Designing an antibody Fv against a Halobacterium cupin domain-containing protein

Target sequence: MTASETASHVVRRASDVEYETVDAADGMRKGVLLDDSDGAPNFAMRRFVLESGASVPEHTNEVEHEQYVLAGEYTVGIEGETYEVSAGDSLLVPAGAVHWYENDGDEEGAFICVVPNGDDSIELVE

Starting design: VH: QVQLVESGGGVVQPGRSLRLSCAASGFIFRHYRMHWVRQAPGKGLEWVALIQMHGHRQYYSDSVKGRFTISRDNSKNTLYLQLKSLRPDDTAVYYCVGRGFRLGGELEEHWGQGTLVTVSS VL: DIQMTQSPSSLSASIGDRVTITCRASRHIIDRLNWYQHKPGRAPKLLIYEASILQAGVPSRFSGSGSGTDFTFTISSLQPEDFATYYCQQTYGKIHAFGGGTKVDIK

Co-folded model of the target and the binder:
């Protein structure tokens, strides 16, 4: 047997996901589904919730964000364009792209977000 | 320094209209959701209205829906409240309120000092 | 429409007393609740947000707790400058209603 071992597979149950409030956002919660602590070396998969009335100011990230809308209907701004999105839609937010979110519906919105492992910190735009 | 300065209050007769303004400085206005909050004499605080950061959606309390219009001009860092069909029970100090984030991501809330609206015959 | 029931409506207390104020929401609001202090002639001041997070510069004698529908605000040792009216505000969703307020008077 070599000194190293391959990472094990993981199945995470929905009920085991812990959510926390997202800083620099009003009404957004984040659940980390899978990341490098689970042995996923390249990407992190997160589920975000946009509460009814939620708003996230204009910001950028150093890494690209790939998103899949799970639920709700809400507004996304990307590089000066505005989109109404709903369940089943997919988005690419390139690294450095200015974007924002608003959920003006009465129901929660939700999306999967996949990012490269590394620094995905939020930078608010002047 | 951060400032929110309300203006446009005064004495008006029932059924008339008034427009309040709130000039903002010292923060990035477009990162803030803006609210109006009022307090009638001898009464508690009442939330009146909210406008989203980009101005395309507005929310109102039932007591003012259909009569008041909140709006904002992000190029002028100014919040507005158009008060129509005024009633004596609209008499209050009206506060401009901003809740948002500084560039470092810190939550902040700013209040103006208020402007008095008196509705009486 | 989320109704906020705040109690008591007023209380009298002595310097050094522990003061407790409660708010109940008519629906589950997670932790989307703020506490304010309001003194005559001044703008209201945010003390606590998200039910329990103390705003920067607010003395540690102020605290908040609760989640869901039942929330508590506490002053652990009342000081002379704490005479004011206190309000909760729910911030869940689109409508951000205040509670009815609690006037705290010195005995």
């Amino acid at each position: 047997m070599t000194a190293s071992e391959t990472a094990s597979h993981v199945v995470r149950r929905a009920s085991d996901v812990e959510y926390e409030t997202v800083d620099a956002a009003d009404g957004m919660r984040k659940g980390v589904l899978l990341d490098d602590s689970d042995g996923a070396p390249n990407f992190a998969m997160r589920r975000f919730v946009l509460e009814s009335g939620a708003s996230v100011p204009e910001h950028t990230n150093e890494v690209e964000h790939e998103q899949y809308v799970l639920a709700g209907e809400y507004t996304v701004g990307i590089e000066g364009e505005t989109y109404e999105v709903s369940a089943g839609d997919s988005l690419l937010v390139p690294a450095g792209a200015v974007h924002w979110y608003e959920n003006d519906g009465d129901e929660e919105g939700a999306f999967i977000c996949v990012v490269p492992n590394g620094d995905d910190s939020i930078e608010l735009v002047e | 320094q951060v400032q929110l300065v309300e203006s446009g209050g005064g004495v008006v007769q029932p059924g008339r209209s008034l427009r309040l303004s709130c000039a903002a400085s010292g923060f990035i206005f477009r990162h803030y959701r803006m609210h109006w909050v009022r307090q009638a004499p001898g009464k508690g605080l009442e939330w009146v209205a909210l406008i989203q950061m980009h101005g395309h959606r507005q929310y109102y309390s039932d007591s003012v829906k259909g009569r008041f219009t909140i709006s904002r001009d992000n190029s002028k860092n100014t919040l507005y409240l158009q008060l129509k069909s005024l009633r004596p029970d609209d008499t209050a100090v009206y506060y401009c309120v901003g809740r948002g984030f500084r560039l470092g991501g810190e939550l902040e809330e700013h209040w103006g000092q208020g402007t008095l609206v008196t509705v009486s015959s | 429409d989320i109704q906020m029931t705040q109690s008591p409506s007023s209380l009298s207390a002595s310097i050094g007393d522990r003061v407790t104020i409660t708010c109940r929401a008519s629906r589950h609001i997670i932790d989307r609740l703020n506490w304010y202090q309001h003194k005559p002639g001044r703008a209201p001041k945010l003390l606590i947000y998200e039910a329990s997070i103390l705003q920067a510069g607010v003395p540690s004698r102020f605290s908040g707790s609760g989640s869901g529908t039942d929330f508590t605000f506490t002053i652990s040792s009342l000081q002379p400058e704490d005479f004011a009216t206190y309000y909760c505000q729910q911030t869940y969703g689109k409508i951000h209603a205040f509670g009815g307020g609690t006037k705290v008077d010195i005995k």

The starting Fv leans mainly on VH. VH Arg33 pairs with target Asp26, CDR-H2 lies across Ser55, Pro57, Trp100, Glu102 and Asp104, and CDR-H3 covers Ala24, Ala25 and Leu124. VL reaches target Glu51 and the Asp104 loop.

Binder residues always carry VH or VL and are numbered sequentially along each chain; unprefixed residues are the target's. All structures and outcomes here are computed, not measured. Each variant is compared with the reference, the best design so far.

1. The VH Arg30Tyr + Gln52Asn + Phe101Ile + Leu103Arg variant is predicted to engage the target about as strongly as the reference. VH Tyr30 replaces a salt bridge to Glu58 with a hydrogen bond, and VH Asn52 adds a hydrogen bond to Glu102. VH Ile101 keeps the nonpolar contacts and adds Leu124, which VH Arg103 gives up. Gains and losses may cancel, and the starting design stays.

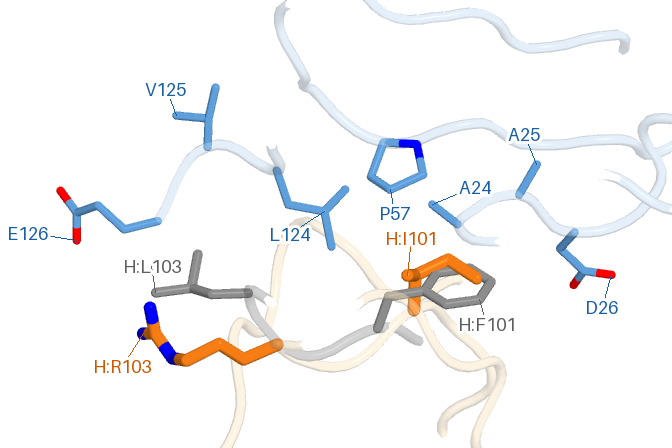
VH Phe101Ile + Leu103Arg near Ala24, Pro57, Leu124 and Glu126, with old side chains gray, new ones orange and target residues blue. Only one of the repeated predictions is pictured each time, with dashes for its possible hydrogen bonds; the text counts only contacts that most of the models share.

2. The predicted consequence of VH Met53Leu + VL Ile30Arg is stronger binding. VH Leu53 rests on Ser55 and Pro57, as methionine did. VL Arg30 makes closer contact with Arg29 despite their like charges, while VL Arg32 leaves Arg29 and gains a salt bridge to Asp26. That improved charge pairing may explain the gain. This variant becomes the reference.

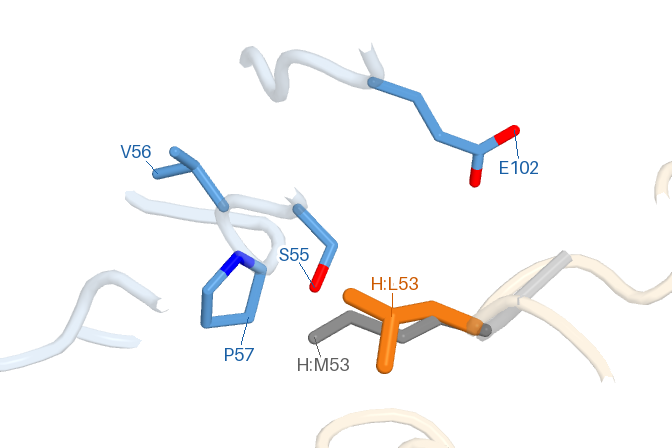
VH Met53Leu beside Ser55, Val56 and Pro57.

3. VH Leu53Phe + Leu103Arg leaves modelled affinity about unchanged. The ring adds contact with Val56, and VH Arg103 trades nonpolar contact with Leu124 for a salt bridge to Glu126. Meanwhile VH Gln52 loses its hydrogen bond to Asp104. Neither edit is kept.

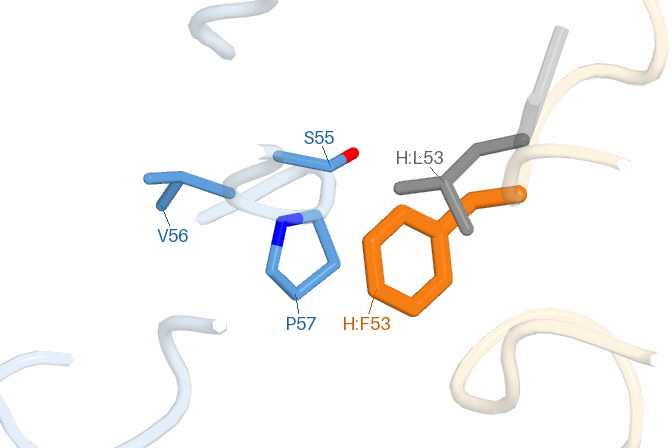
VH Leu53Phe beside Ser55, Val56 and Pro57.

4. With VH Arg30Ile + Phe101Ile and VL Tyr92Lys + Gly93Ser, predicted binding is greatly diminished. The complex cannot be placed reliably, so the new contacts are unknown. The old side chains supplied a salt bridge to Glu58 and aromatic contacts with Ala24 to Asp26 and with Glu51. VH Ile101 was tolerated in variant 1, so suspicion falls on the other edits or the combination. The reference stands.

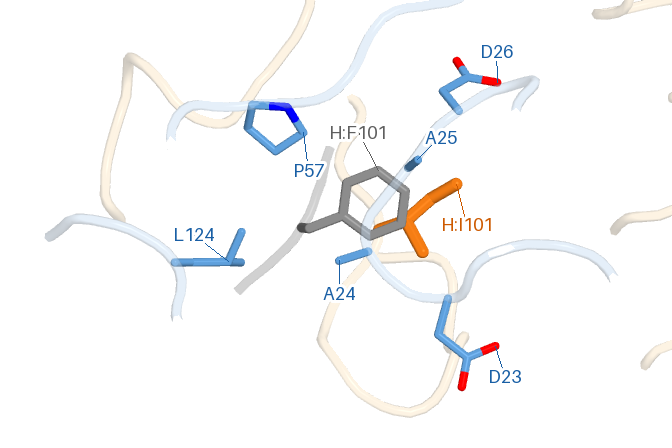
VH Phe101Ile near Ala24, Ala25 and Asp26.

5. The VH Arg57Pro + VL Tyr92Arg variant is expected to bind less strongly than the reference and is dropped. VH Pro57 still touches Asp104 but offers it no positive charge. VL Arg92 only grazes Glu51, against which the tyrosine lay, and VH Gln52 loses its bond to Asp104. An acidic neighbour evidently does not guarantee arginine a salt bridge.

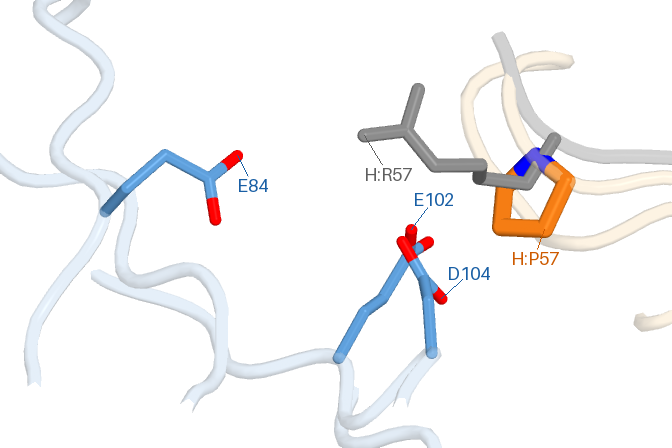
VH Arg57Pro near Glu84, Glu102 and Asp104.

6. VH Arg30Pro + His56Arg + Gly104Asn with VL Lys94Leu strengthens predicted binding. VH Arg56 forms a salt bridge to Glu84, where histidine had hardly engaged the target. VL Leu94 gives up the bridge to Asp106 and settles against Gly53 and Asp104. VH Pro30 loses the arginine's contacts, VH Asn104 merely brushes Asp23, and VH Arg102 gains a backbone hydrogen bond to Ala24. The gains apparently outweigh two lost salt bridges, and all four edits enter the reference.

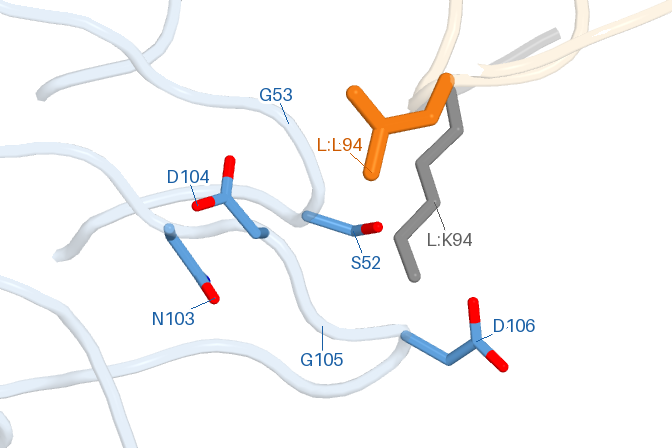
VL Lys94Leu among Gly53, Asp104, Gly105 and Asp106.

7. VH Arg57Tyr + Phe101Ser sharply lowers predicted affinity, and no dependable binding geometry emerges. The edits remove the arginine beside Asp104 and the ring covering Ala24 to Asp26. Serine is probably too small and polar for that patch, though either edit could be responsible. Both are discarded.

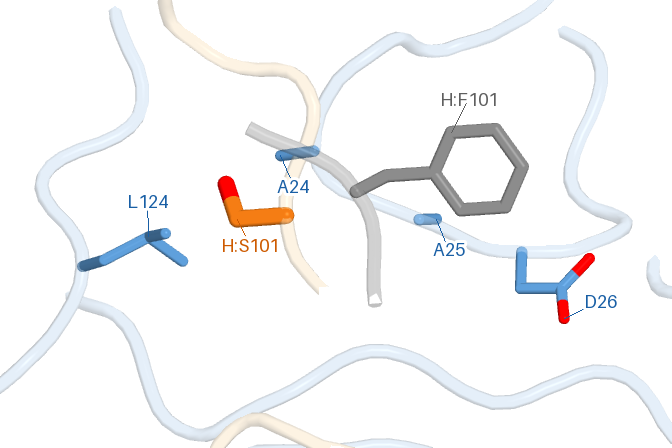
VH Phe101Ser near Ala24, Ala25 and Asp26.

8. Modelled binding is diminished by VH Arg57Asn + Gly105Phe with VL Arg30Ser + Leu94Val. VH Asn57 hydrogen-bonds to Asp104, and VH Phe105 adds contacts with Asp23, Ala24, Ile122 and Leu124. However, VL Ser30 loses the salt bridge that the arginine now makes with Glu51, the shorter VL Val94 misses Gly53, and VH Arg102 loses its bond to Ala24. The added surface seems not to repay these losses, so the reference holds.

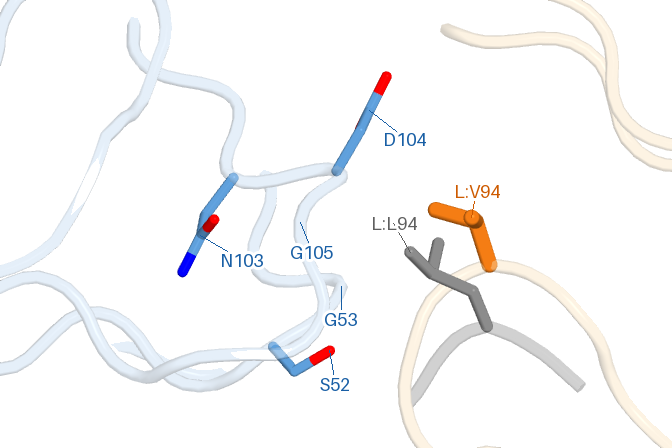
VL Leu94Val near Gly53 and Asp104.

9. The VH Arg102Met + Gly105Tyr variant is predicted to engage the target less strongly than the reference. VH Tyr105 touches Ala24 and Leu124 and hydrogen-bonds to the Ile122 backbone. Yet VH Met102 lacks the backbone bond to Ala24, and VH Leu103 loses Leu124. Both variants with a ring at VH 105 lose the Ala24 bond, suggesting that bulk there shifts CDR-H3. Neither edit is retained.

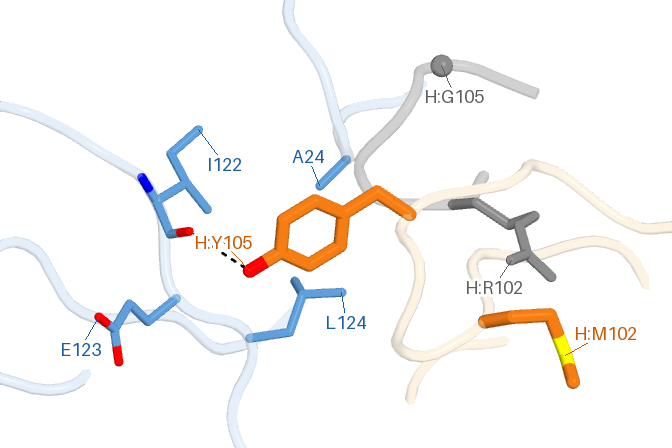
VH Gly105Tyr + Arg102Met near Ala24, Ile122 and Leu124, with the old binder laid onto the new pose.

10. The computed consequence of VH Leu103Trp + Asn104Asp with VL Arg30Met + Leu94Asn is much weaker binding. VH Trp103 loses the leucine's hold on Ile122 and Leu124, and VH Asp104 brings a negative charge near Asp23. VL Met30 touches Glu51 without a salt bridge, while VL Asn94 only skims Gly53 and Asp104. Losses on both chains probably add up, and the variant is set aside.

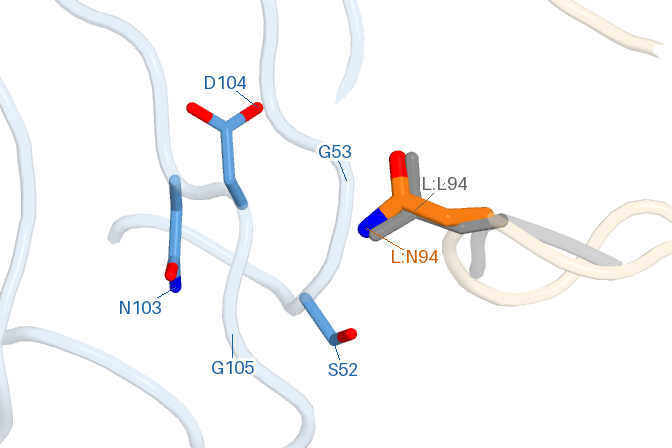
VL Leu94Asn near Gly53, Asn103 and Asp104.

11. VH Arg33Pro + His54Tyr greatly lowers expected affinity, and the Fv sits differently. VH Arg33 had bridged to Asp26 and hydrogen-bonded to Ser55 and the Gly53 backbone. Proline can do none of this and ends up against Thr82, while VH Tyr54 meets Asp104 instead of Trp100. An anchor appears to be lost, and the reference is unchanged.

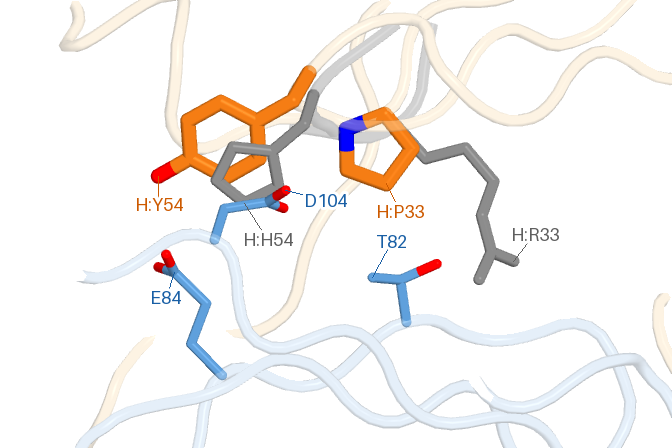
VH Arg33Pro + His54Tyr with Thr82, Glu84 and Asp104, the old binder laid onto the new pose.

12. Predicted binding falls steeply with VH Arg33His + Phe101Tyr and VL Arg30Asn + Leu94Ile. No trustworthy complex is available to show the new contacts. Histidine is shorter than arginine and mostly neutral, and asparagine is uncharged, so the salt bridges these positions made to Asp26 and Glu51 are plausible casualties. None of the edits is kept.

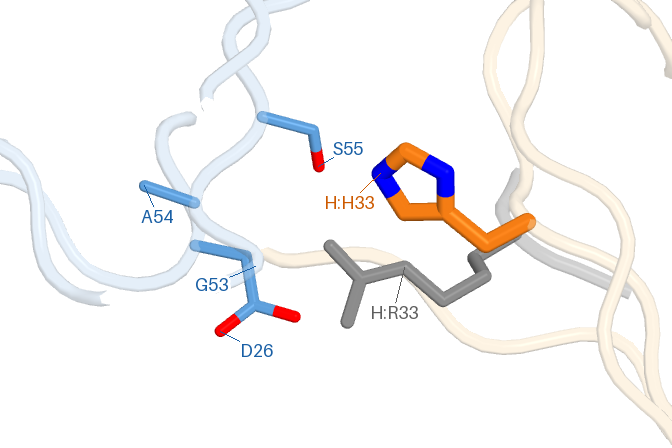
VH Arg33His near Asp26, Gly53 and Ser55, with the variant laid onto the earlier design's pose.

13. The VH Ile28Thr + Arg33Lys variant is modelled as binding more strongly than the reference, and replaces it. VH Thr28 keeps the contact with Glu126. VH Lys33 gives up the Ser55 hydrogen bond but preserves the Asp26 salt bridge and Gly53 backbone bond, and now lies against Asp26. VH Gln52 also bonds to Gly53. A long, positive side chain seems to suit this site, although the two edits share the credit.

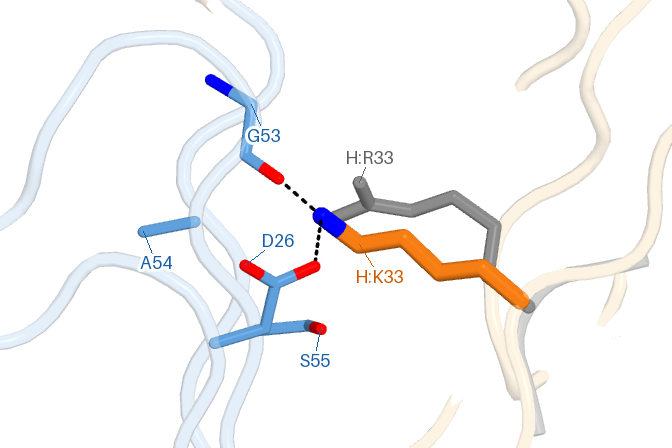
VH Arg33Lys among Asp26, Gly53 and Ser55.

14. VH His31Met + Lys33Tyr greatly weakens predicted binding, leaving the placement of the Fv uncertain. VH His31 had touched Pro57 and Leu124 and hydrogen-bonded to the Val125 backbone. Tyrosine removes the charge facing Asp26, a loss shared with variants 11 and 12 and a likely contributor. The reference remains.

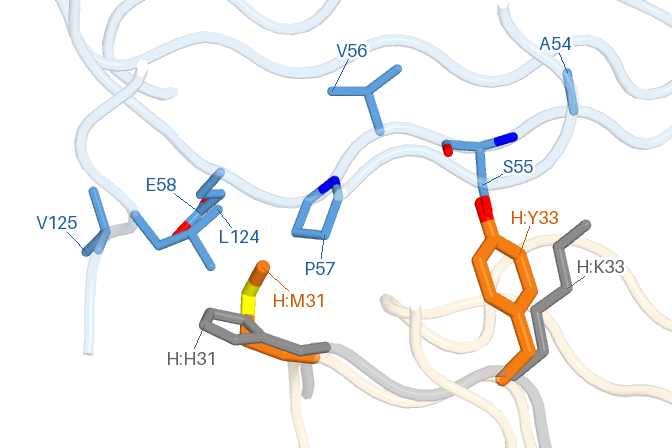
VH Lys33Tyr + His31Met near Ser55, Pro57, Leu124 and Val125, with the variant laid onto the earlier design's pose.

15. VH Gln52Asn + Arg56Gln lowers computed affinity and is not adopted. VH Asn52 gains a hydrogen bond to Glu102 but loses the one to Gly53. VH Gln56 abandons both the Glu84 salt bridge and the contact with Trp100, and VH Arg57 loses its bridge to Asp104. Since VH Asn52 was tolerated in variant 1, the lost charge pairs are the likelier cause.

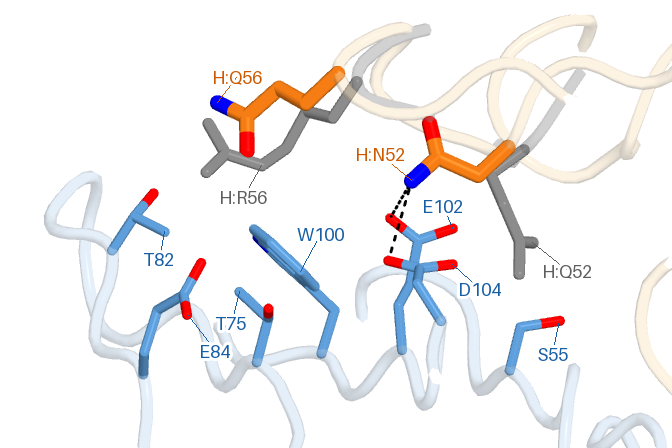
VH Gln52Asn + Arg56Gln near Glu84, Trp100, Glu102 and Asp104.

The best design is variant 13, with a confidently modelled interface and much stronger predicted binding than the start. It carries VH Ile28Thr + Arg30Pro + Arg33Lys + Met53Leu + His56Arg + Gly104Asn and VL Ile30Arg + Lys94Leu.

Final design: VH: QVQLVESGGGVVQPGRSLRLSCAASGFTFPHYKMHWVRQAPGKGLEWVALIQLHGRRQYYSDSVKGRFTISRDNSKNTLYLQLKSLRPDDTAVYYCVGRGFRLNGELEEHWGQGTLVTVSS VL: DIQMTQSPSSLSASIGDRVTITCRASRHIRDRLNWYQHKPGRAPKLLIYEASILQAGVPSRFSGSGSGTDFTFTISSLQPEDFATYYCQQTYGLIHAFGGGTKVDIK

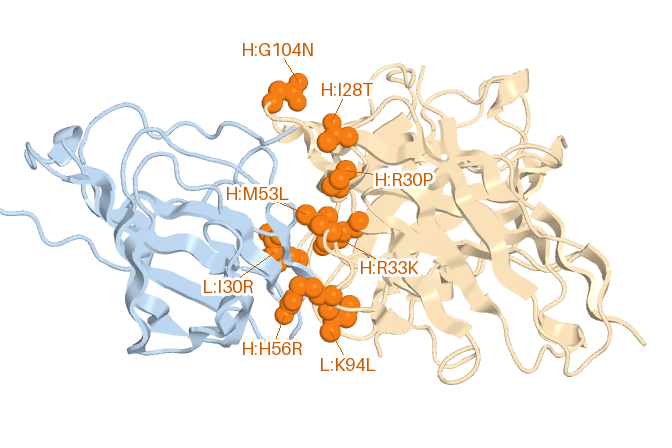
The final complex, with the target pale blue, the binder pale orange and side chains that differ from the start as orange spheres.

Because every variant combines edits, lessons about single positions are inferences. The predictions favor long, positive side chains facing the target's acids: lysine or arginine at VH 33 for Asp26, and arginines at VH 56 for Glu84, VH 57 for Asp104, VL 30 for Glu51 and VL 32 for Asp26 and Glu51. The salt bridges from VH 30 and VL 94 appear dispensable.

Around these charges, they favor nonpolar cover: leucine or phenylalanine at VH 53 over Ser55 and Pro57, VH Phe101 over Ala24 and Ala25, VH Leu103 against Ile122 and Leu124, VL Tyr92 against Glu51, and VL Leu94 against Asp104. They argue against removing the charge at VH 33, 56 or 57 or VL 30, putting serine at VH 101 or a basic residue at VL 92, and crowding CDR-H3 with rings at VH 103 or 105.